How could a small antibody domain hold on to a surface where oily and charged side chains lay side by side? That was the problem posed by this site on a phage tail assembly protein, whose helices mixed valines and aromatic rings with arginines and acidic residues. Covering a nonpolar patch is generally favorable, but covering a charge without giving it a partner is costly. All the structures and binding effects here were predicted by computation, and none was measured.

The target sequence was: MTTNTEKKIPTWLTLTDEGVTITLRYPTELNHVKTDKVVMRAPTVRDVRAAGAVSGGDAEKRELQLFSSLTEIPPGDLEGLKVVDYSRVQDGYFRMVEESEL

The starting binder, a nanobody, was: QVQLVESGGGLVQAGGSLRLSCAASGFISELAIEAWYRQAPGKEREWVAAIAVAIGLTKYADSVKGRFTISRDNAKNTVYLQMNSLKPEDTAVYYCYVKDSGKYWGQGTQVTVSA

Computed backbone of the complex, before any changes:
């Protein structure tokens, strides 16, 4: 392990005790409500396994199912995010699973 | 216990490409994070790229975005770093890293990019 890797927390990311909150660049309708923030809880082992079971080996489908479970946003709504905002969600996830090492 | 062996390093001219491989022996769970780090002489080891094994999500340091690609072959238990458009500044020893139940490092492979 190296202790010399440092990261600044982006302005659009807030760390919480249970996960992260991601601020969207482009507010959009999620769960029938116009929303500017996505709350994503930290994944459990069960969350990861359940997404795998549903996705049939398709990595993009597995990611989308996992993110849907962690955010409580339907996969179709997640697919409606602008690319920059979906990338913010991906970064939030990665931050939680690698924590302080990246 | 996981052992990591890097290969694919070498000498290449600027603008060229190399593909690094990291073969893992032993069990790596789907919850693992696999990554490449590099260390140039006299500098601190720095993160280059990472992949979350379960979902294939990748992330890159800004200095390599668009030029480097990390990928994984699950059947071979091997992670790759495809390095394109290489620059002299990419010269370093490249290390494979796995975070799972423990933290494991390879011995490193030298990449030298000449002007």

Residues were numbered sequentially along each chain, with no antibody numbering scheme. At the outset, the binder's CDR1 loop touched target Val45, Val48, Arg62 and Val97, while CDR2 lay against the helices bearing target Arg62 and Phe94. Each trial made one or more substitutions in the parent sequence, meaning the best design so far, and was compared with it.

Trial 1, Lys103Trp in CDR3, ranked worse. The lysine had made no steady contact with the target, yet with tryptophan there the binder could not be placed with confidence. The contacts did not explain this result.

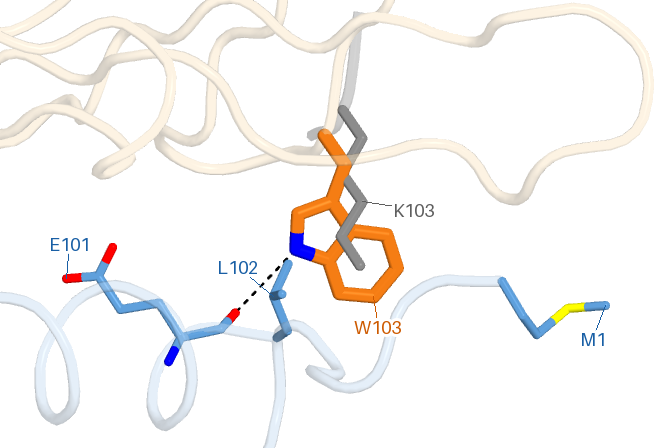
Lys103Trp with target Met1, Glu101 and Leu102, showing the old side chain in gray, the new one in orange and the target's residues in blue. Dashes in these pictures mark polar contacts in a single prediction; only those that persist from model to model count as bonds in the text.

Trial 2 made Ile55Phe in CDR2, and the design was inferior by the score. The isoleucine had rested against target Arg62, Glu63, Phe67 and Tyr93, whereas the variant had no reliable binding geometry. Phenylalanine is also hydrophobic, so its larger, flat shape may have been the difficulty.

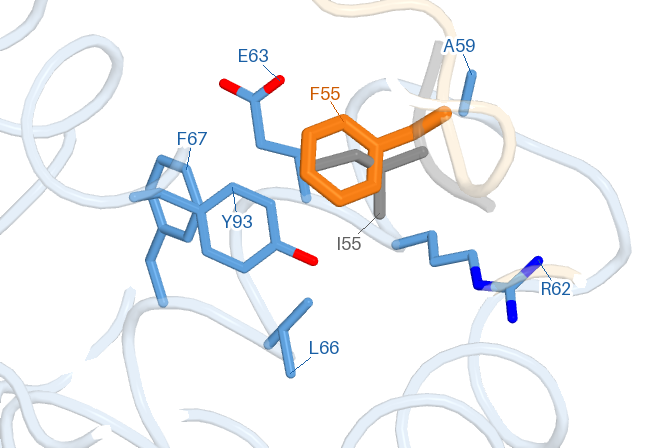
Ile55Phe among target Arg62, Glu63, Phe67 and Tyr93.

In trial 3, Ile55Asn left the nanobody less likely to bind, by the model. Again no dependable pose emerged. Asparagine is close to isoleucine in size, but its amide needs hydrogen bonds, which the nonpolar surfaces around this position perhaps could not supply.

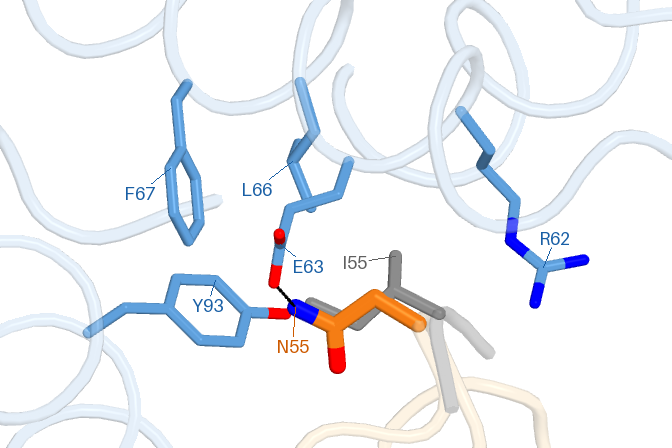
Ile55Asn with target Arg62, Glu63, Leu66, Phe67 and Tyr93.

Trial 4, Ala52Leu in CDR2, ranked far better. Alanine had reached only target Phe94, while leucine lay against Tyr93, Phe94 and Val97, probably filling hydrophobic space that a methyl group left empty. Elsewhere, binder Lys59 gained a salt bridge to target Glu98, and target Glu101 gained a hydrogen bond from binder Tyr97 and contact with binder Lys99. This design became the parent sequence.

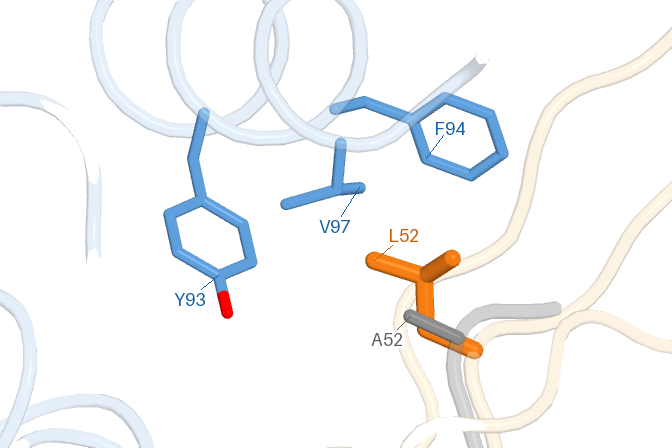
Ala52Leu beside target Tyr93, Phe94 and Val97.

Leu52Tyr, in trial 5, was far inferior by the score. Leucine's fit against target Tyr93, Phe94 and Val97 gave way to an uncertain placement of the binder. The space that accepted leucine was presumably unsuited to a rigid ring tipped with a hydroxyl.

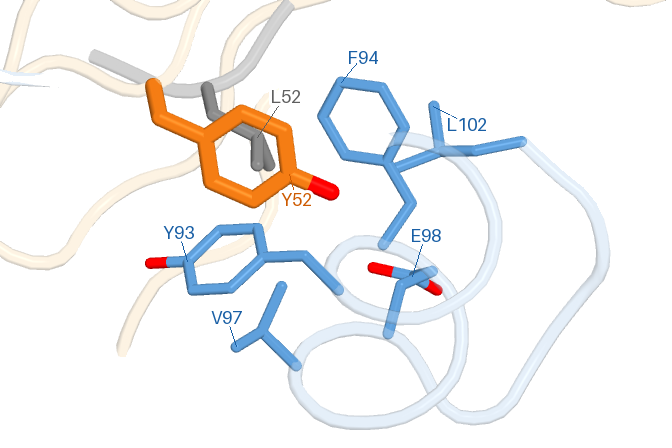
Leu52Tyr with target Tyr93, Phe94, Val97, Glu98 and Leu102.

Trial 6 introduced Ile55Arg, which ranked far worse. Isoleucine had been touching target Arg62, Glu63 and Tyr93, and the variant yielded no trustworthy complex. Although an arginine might have paired with that glutamate, it also brought a long, positive side chain near the target's own arginine, plausibly a poor exchange for compact nonpolar packing.

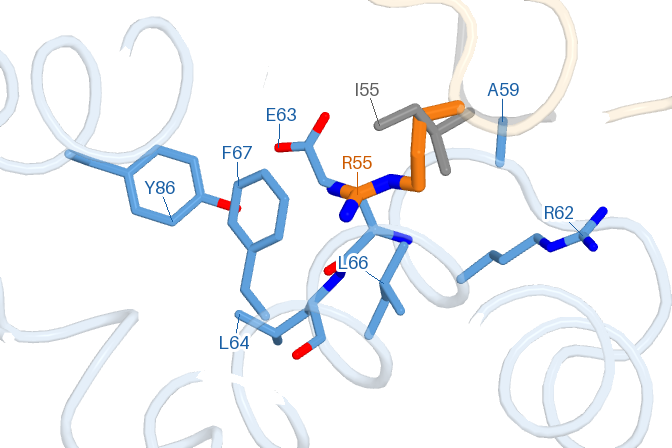
Ile55Arg laid onto the earlier design's pose, with target Arg62, Glu63, Leu66 and Phe67.

In trial 7, Tyr97Leu in CDR3 ranked about the same. The tyrosine's hydrogen bond to target Glu101 disappeared, and leucine found no lasting contact. Binder Lys99 and Lys103 also lost hold of that glutamate, and binder Lys59 lost its bridge to target Glu98. These interactions apparently added little on balance in this design, perhaps because water competed for them. The parent sequence kept its tyrosine.

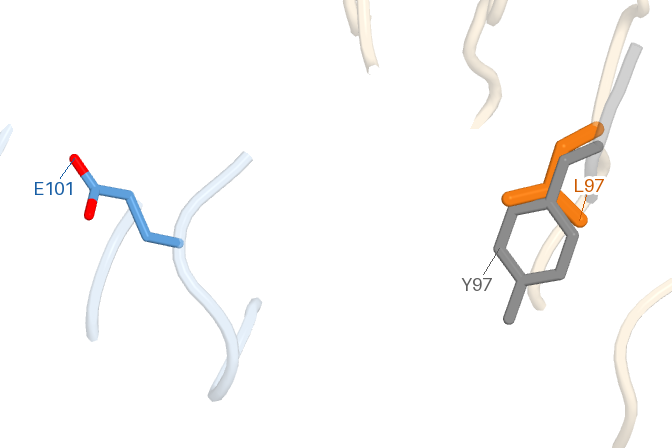
Tyr97Leu near target Glu101.

Trial 8 combined Leu31Met + Leu52Met, in CDR1 and CDR2, and ranked worse. The methionines kept the leucines' neighbors: target Val45 and Val48 for position 31, and target Tyr93, Phe94 and Val97 for position 52. However, the contacts that binder Lys59, Tyr97 and Lys99 had gained in trial 4 were lost. Methionine's greater flexibility may have carried a cost, though neither substitution could be blamed alone.

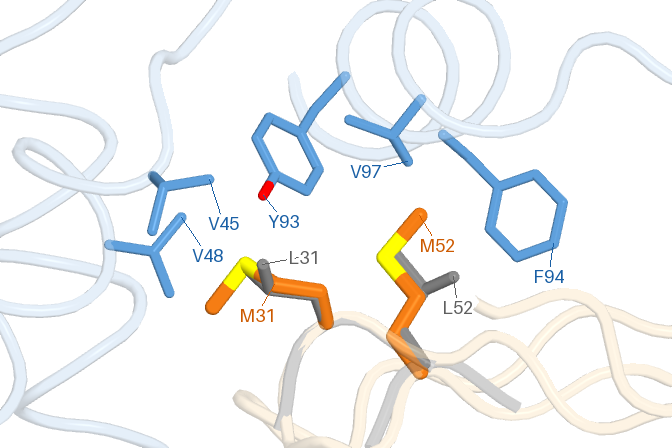
Leu31Met + Leu52Met with target Val45, Val48, Tyr93, Phe94 and Val97.

With Gly56Leu in CDR2, trial 9 produced a design more likely to bind, by the model. Glycine had offered no stable contact, whereas leucine settled against target Ala59. The added nonpolar contact seemed to outweigh the loss of the salt bridge between binder Lys59 and target Glu98. Leu56 joined Leu52 in the parent sequence.

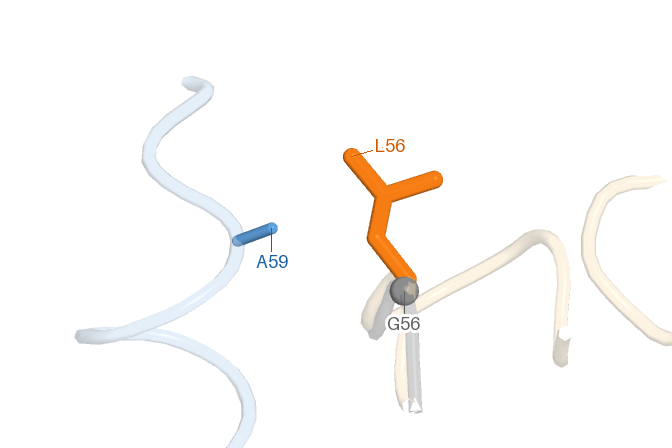
Gly56Leu beside target Ala59.

Trial 10, Ile55Tyr, ranked far worse. In place of isoleucine's packing against target Arg62, Glu63 and Tyr93, there was no convincing bound arrangement. Taken with phenylalanine, asparagine and arginine, this suggested that the position needed both modest size and nonpolar character.

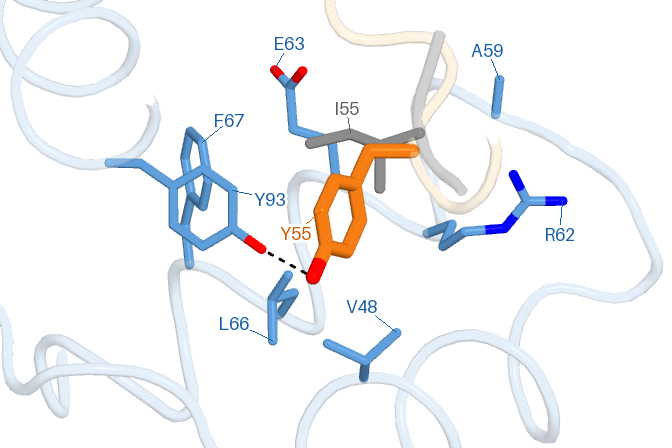
Ile55Tyr among target Arg62, Glu63, Leu66, Phe67 and Tyr93.

Trial 11 made the reversion Leu52Ala and was far inferior by the score. Alanine retained target Phe94 but no longer reached Tyr93 or Val97. Binder Ile55 picked up target Phe67, which evidently did not make up for the missing hydrophobic bulk.

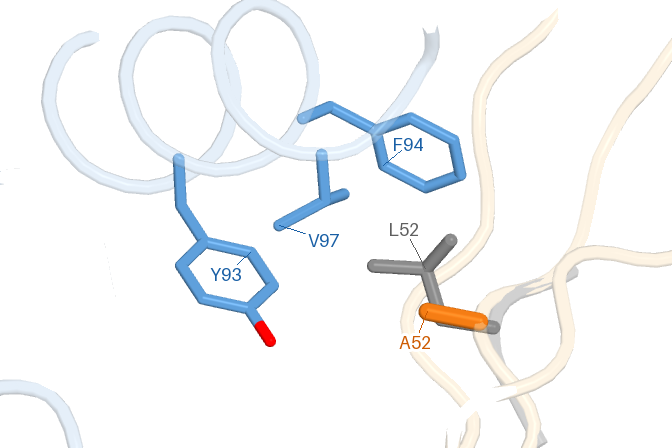
Leu52Ala with target Tyr93, Phe94 and Val97.

In trial 12, Glu30Gln in CDR1 made binding far less likely, by the model. Glutamate had formed a salt bridge with target Arg62. Glutamine instead leaned on target Gly52, while binder Ile55 gained contact with target Leu66. Because glutamine has nearly the same shape without the charge, the result pointed to that ion pair as an important part of the interface.

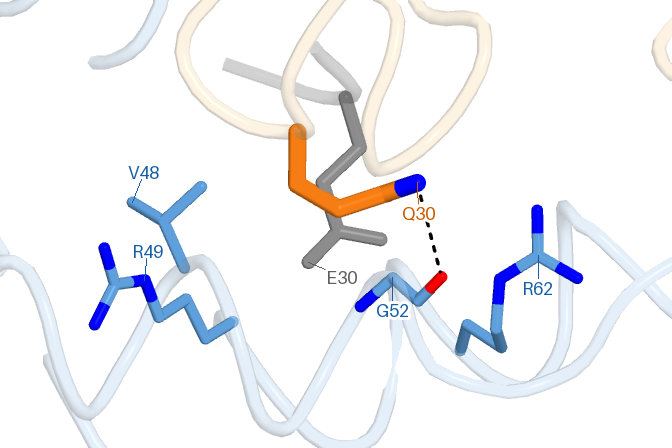
Glu30Gln with target Val48, Arg49, Gly52 and Arg62.

Leu31His, the CDR1 substitution of trial 13, ranked far worse. Leucine had spanned target Val45 and Val48, but histidine touched only Val45. Valine side chains offer no hydrogen bonds, so the polar ring was probably a poor cover for this patch.

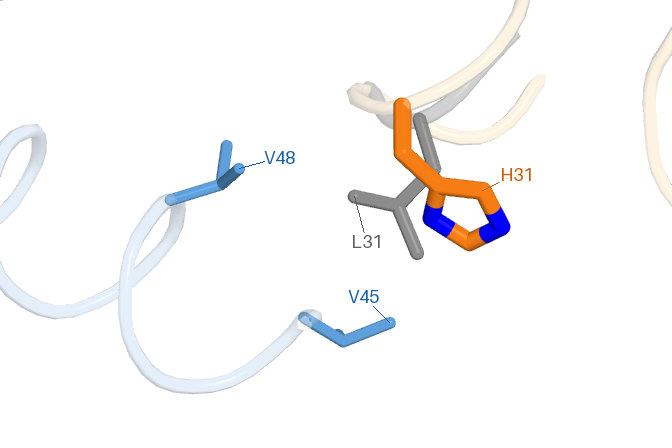
Leu31His beside target Val45 and Val48.

Trial 14 made Leu56Asp, which was inferior by the score. Aspartate still touched target Ala59, just as leucine had. The difference probably lay in the chemistry, since a carboxylate pressed against a methyl group gives up some water and receives little in return.

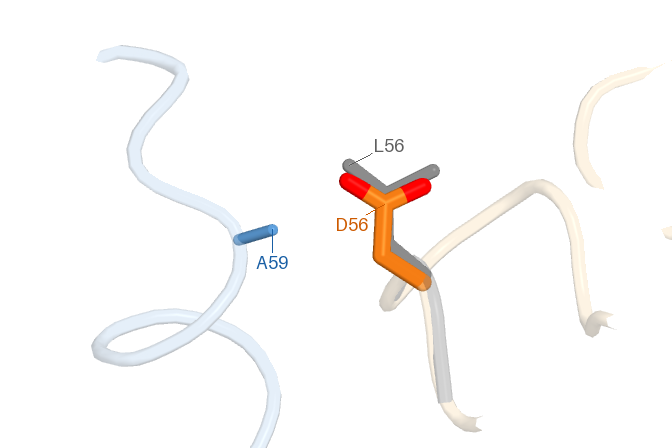
Leu56Asp next to target Ala59.

Trial 15 paired Ile33Leu + Lys99Arg, in CDR1 and CDR3, and ranked better. Leucine lay against target Glu98, as isoleucine had in the parent sequence. The lysine had been bridging to target Glu99, whereas arginine packed and formed a salt bridge with target Glu101, and hydrogen-bonded to the backbone of target Val97 and Glu98. Binder Lys59 also regained its bridge to target Glu98. Arginine's ability to donate hydrogen bonds in several directions offered a plausible explanation, but the substitutions were never separated. Both were carried forward.

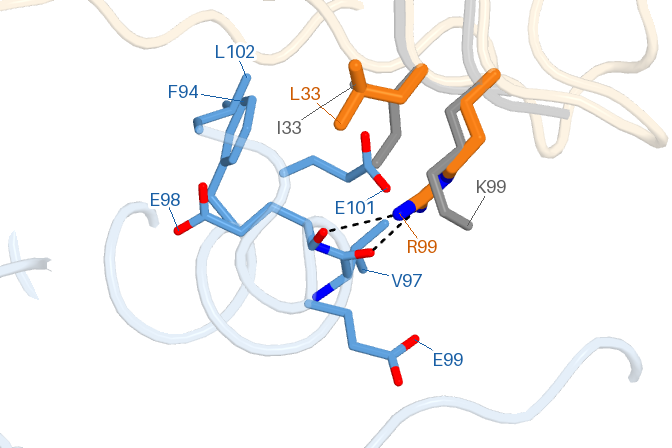
Ile33Leu + Lys99Arg with target Val97, Glu98, Glu99 and Glu101.

In trial 16, Ala50Trp + Thr58Phe, both in CDR2, ranked far worse. Alanine had nestled against target Phe94 and Leu102, and threonine had only grazed Phe94. With both aromatic rings present, the binder's position could not be resolved reliably. Crowding was a reasonable guess, although either substitution or both could have been responsible.

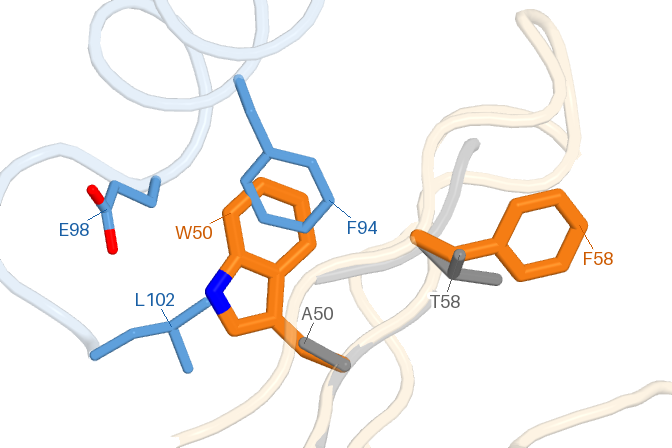
Ala50Trp + Thr58Phe laid onto the earlier design's pose, with target Phe94, Glu98 and Leu102.

Trial 17 repeated Leu52Ala in the updated parent sequence, and the design was far less likely to bind, by the model. Leucine's contact with target Tyr93, Phe94 and Val97 shrank to a faint brush with Phe94, and binder Lys59 lost a salt bridge to target Asp91. Binder Leu33, Tyr37 and Trp47 gained packing against target Phe94, Leu102 and Lys7, respectively, but these adjustments apparently could not replace the leucine.

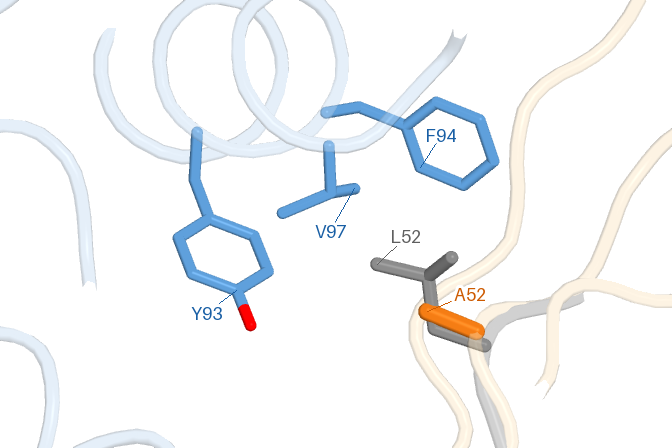
Leu52Ala beside target Tyr93, Phe94 and Val97.

Trial 18, Lys59His in CDR2, was far inferior by the score. Lysine had lain along target Phe94 and bridged to Asp91 and Glu98, despite the nearby positive charge of target Arg95. Histidine kept the phenylalanine contact and packed and hydrogen-bonded with the aspartate, but formed no salt bridge. Binder Leu33 and Tyr37 gained packing on target Phe94 and Leu102, respectively. Shorter and mostly neutral, histidine probably lacked the reach and charge to pair with those acids.

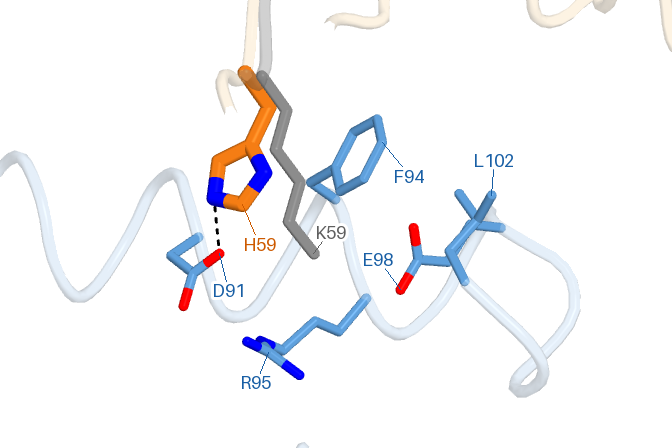
Lys59His with target Asp91, Phe94, Arg95, Glu98 and Leu102.

The best design overall came from trial 15 and carried Ile33Leu + Ala52Leu + Gly56Leu + Lys99Arg. It ranked far better than the starting nanobody, and its interface was predicted with confidence.

Its sequence was: QVQLVESGGGLVQAGGSLRLSCAASGFISELALEAWYRQAPGKEREWVAAILVAILLTKYADSVKGRFTISRDNAKNTVYLQMNSLKPEDTAVYYCYVRDSGKYWGQGTQVTVSA

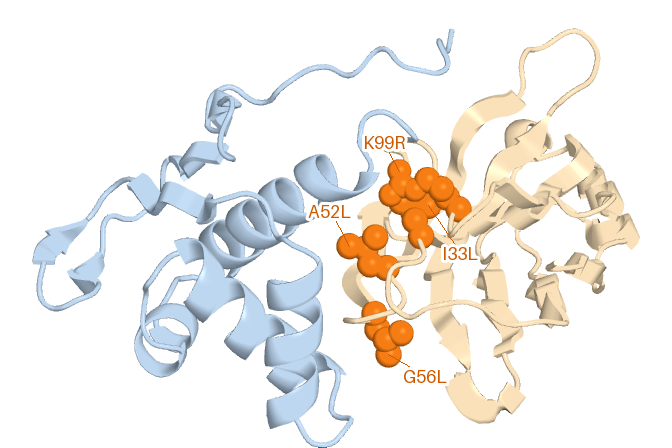
The whole final complex, with the target in pale blue, the binder in pale orange and the side chains that differ from the start as orange spheres.

What, then, did this target want from a binder? The predictions favored medium-sized aliphatic side chains on its helices. Binder Leu52, against target Tyr93, Phe94 and Val97, was the clearest case, as both alanine and tyrosine ranked far below it. Alongside it, they favored binder Ile55 against target Arg62, Glu63 and Tyr93, binder Leu31 over target Val45 and Val48, and binder Leu56 on target Ala59. Binder Trp47, Ala50 and Leu57 completed the packing around target Phe94 and Leu102, though none was tested alone.

Around that core, the predictions favored complementary charges: glutamate at binder position 30 for target Arg62, and lysine at binder position 59 for target Asp91 and Glu98. Binder Arg99, facing target Glu101 and the nearby backbone, was favored in combination with Leu33, while the hydrogen bond from binder Tyr97 appeared dispensable when tested.

The changes to avoid in the binder, by these predictions, were aromatic rings at positions 52 and 55, the bulky pair at 50 and 58, tryptophan at 103, paired methionines at 31 and 52, and polar or charged replacements at 31, 55 and 56. Shrinking Leu52 or giving up the charge of Glu30 or Lys59 was strongly disfavored, even when new contacts formed elsewhere.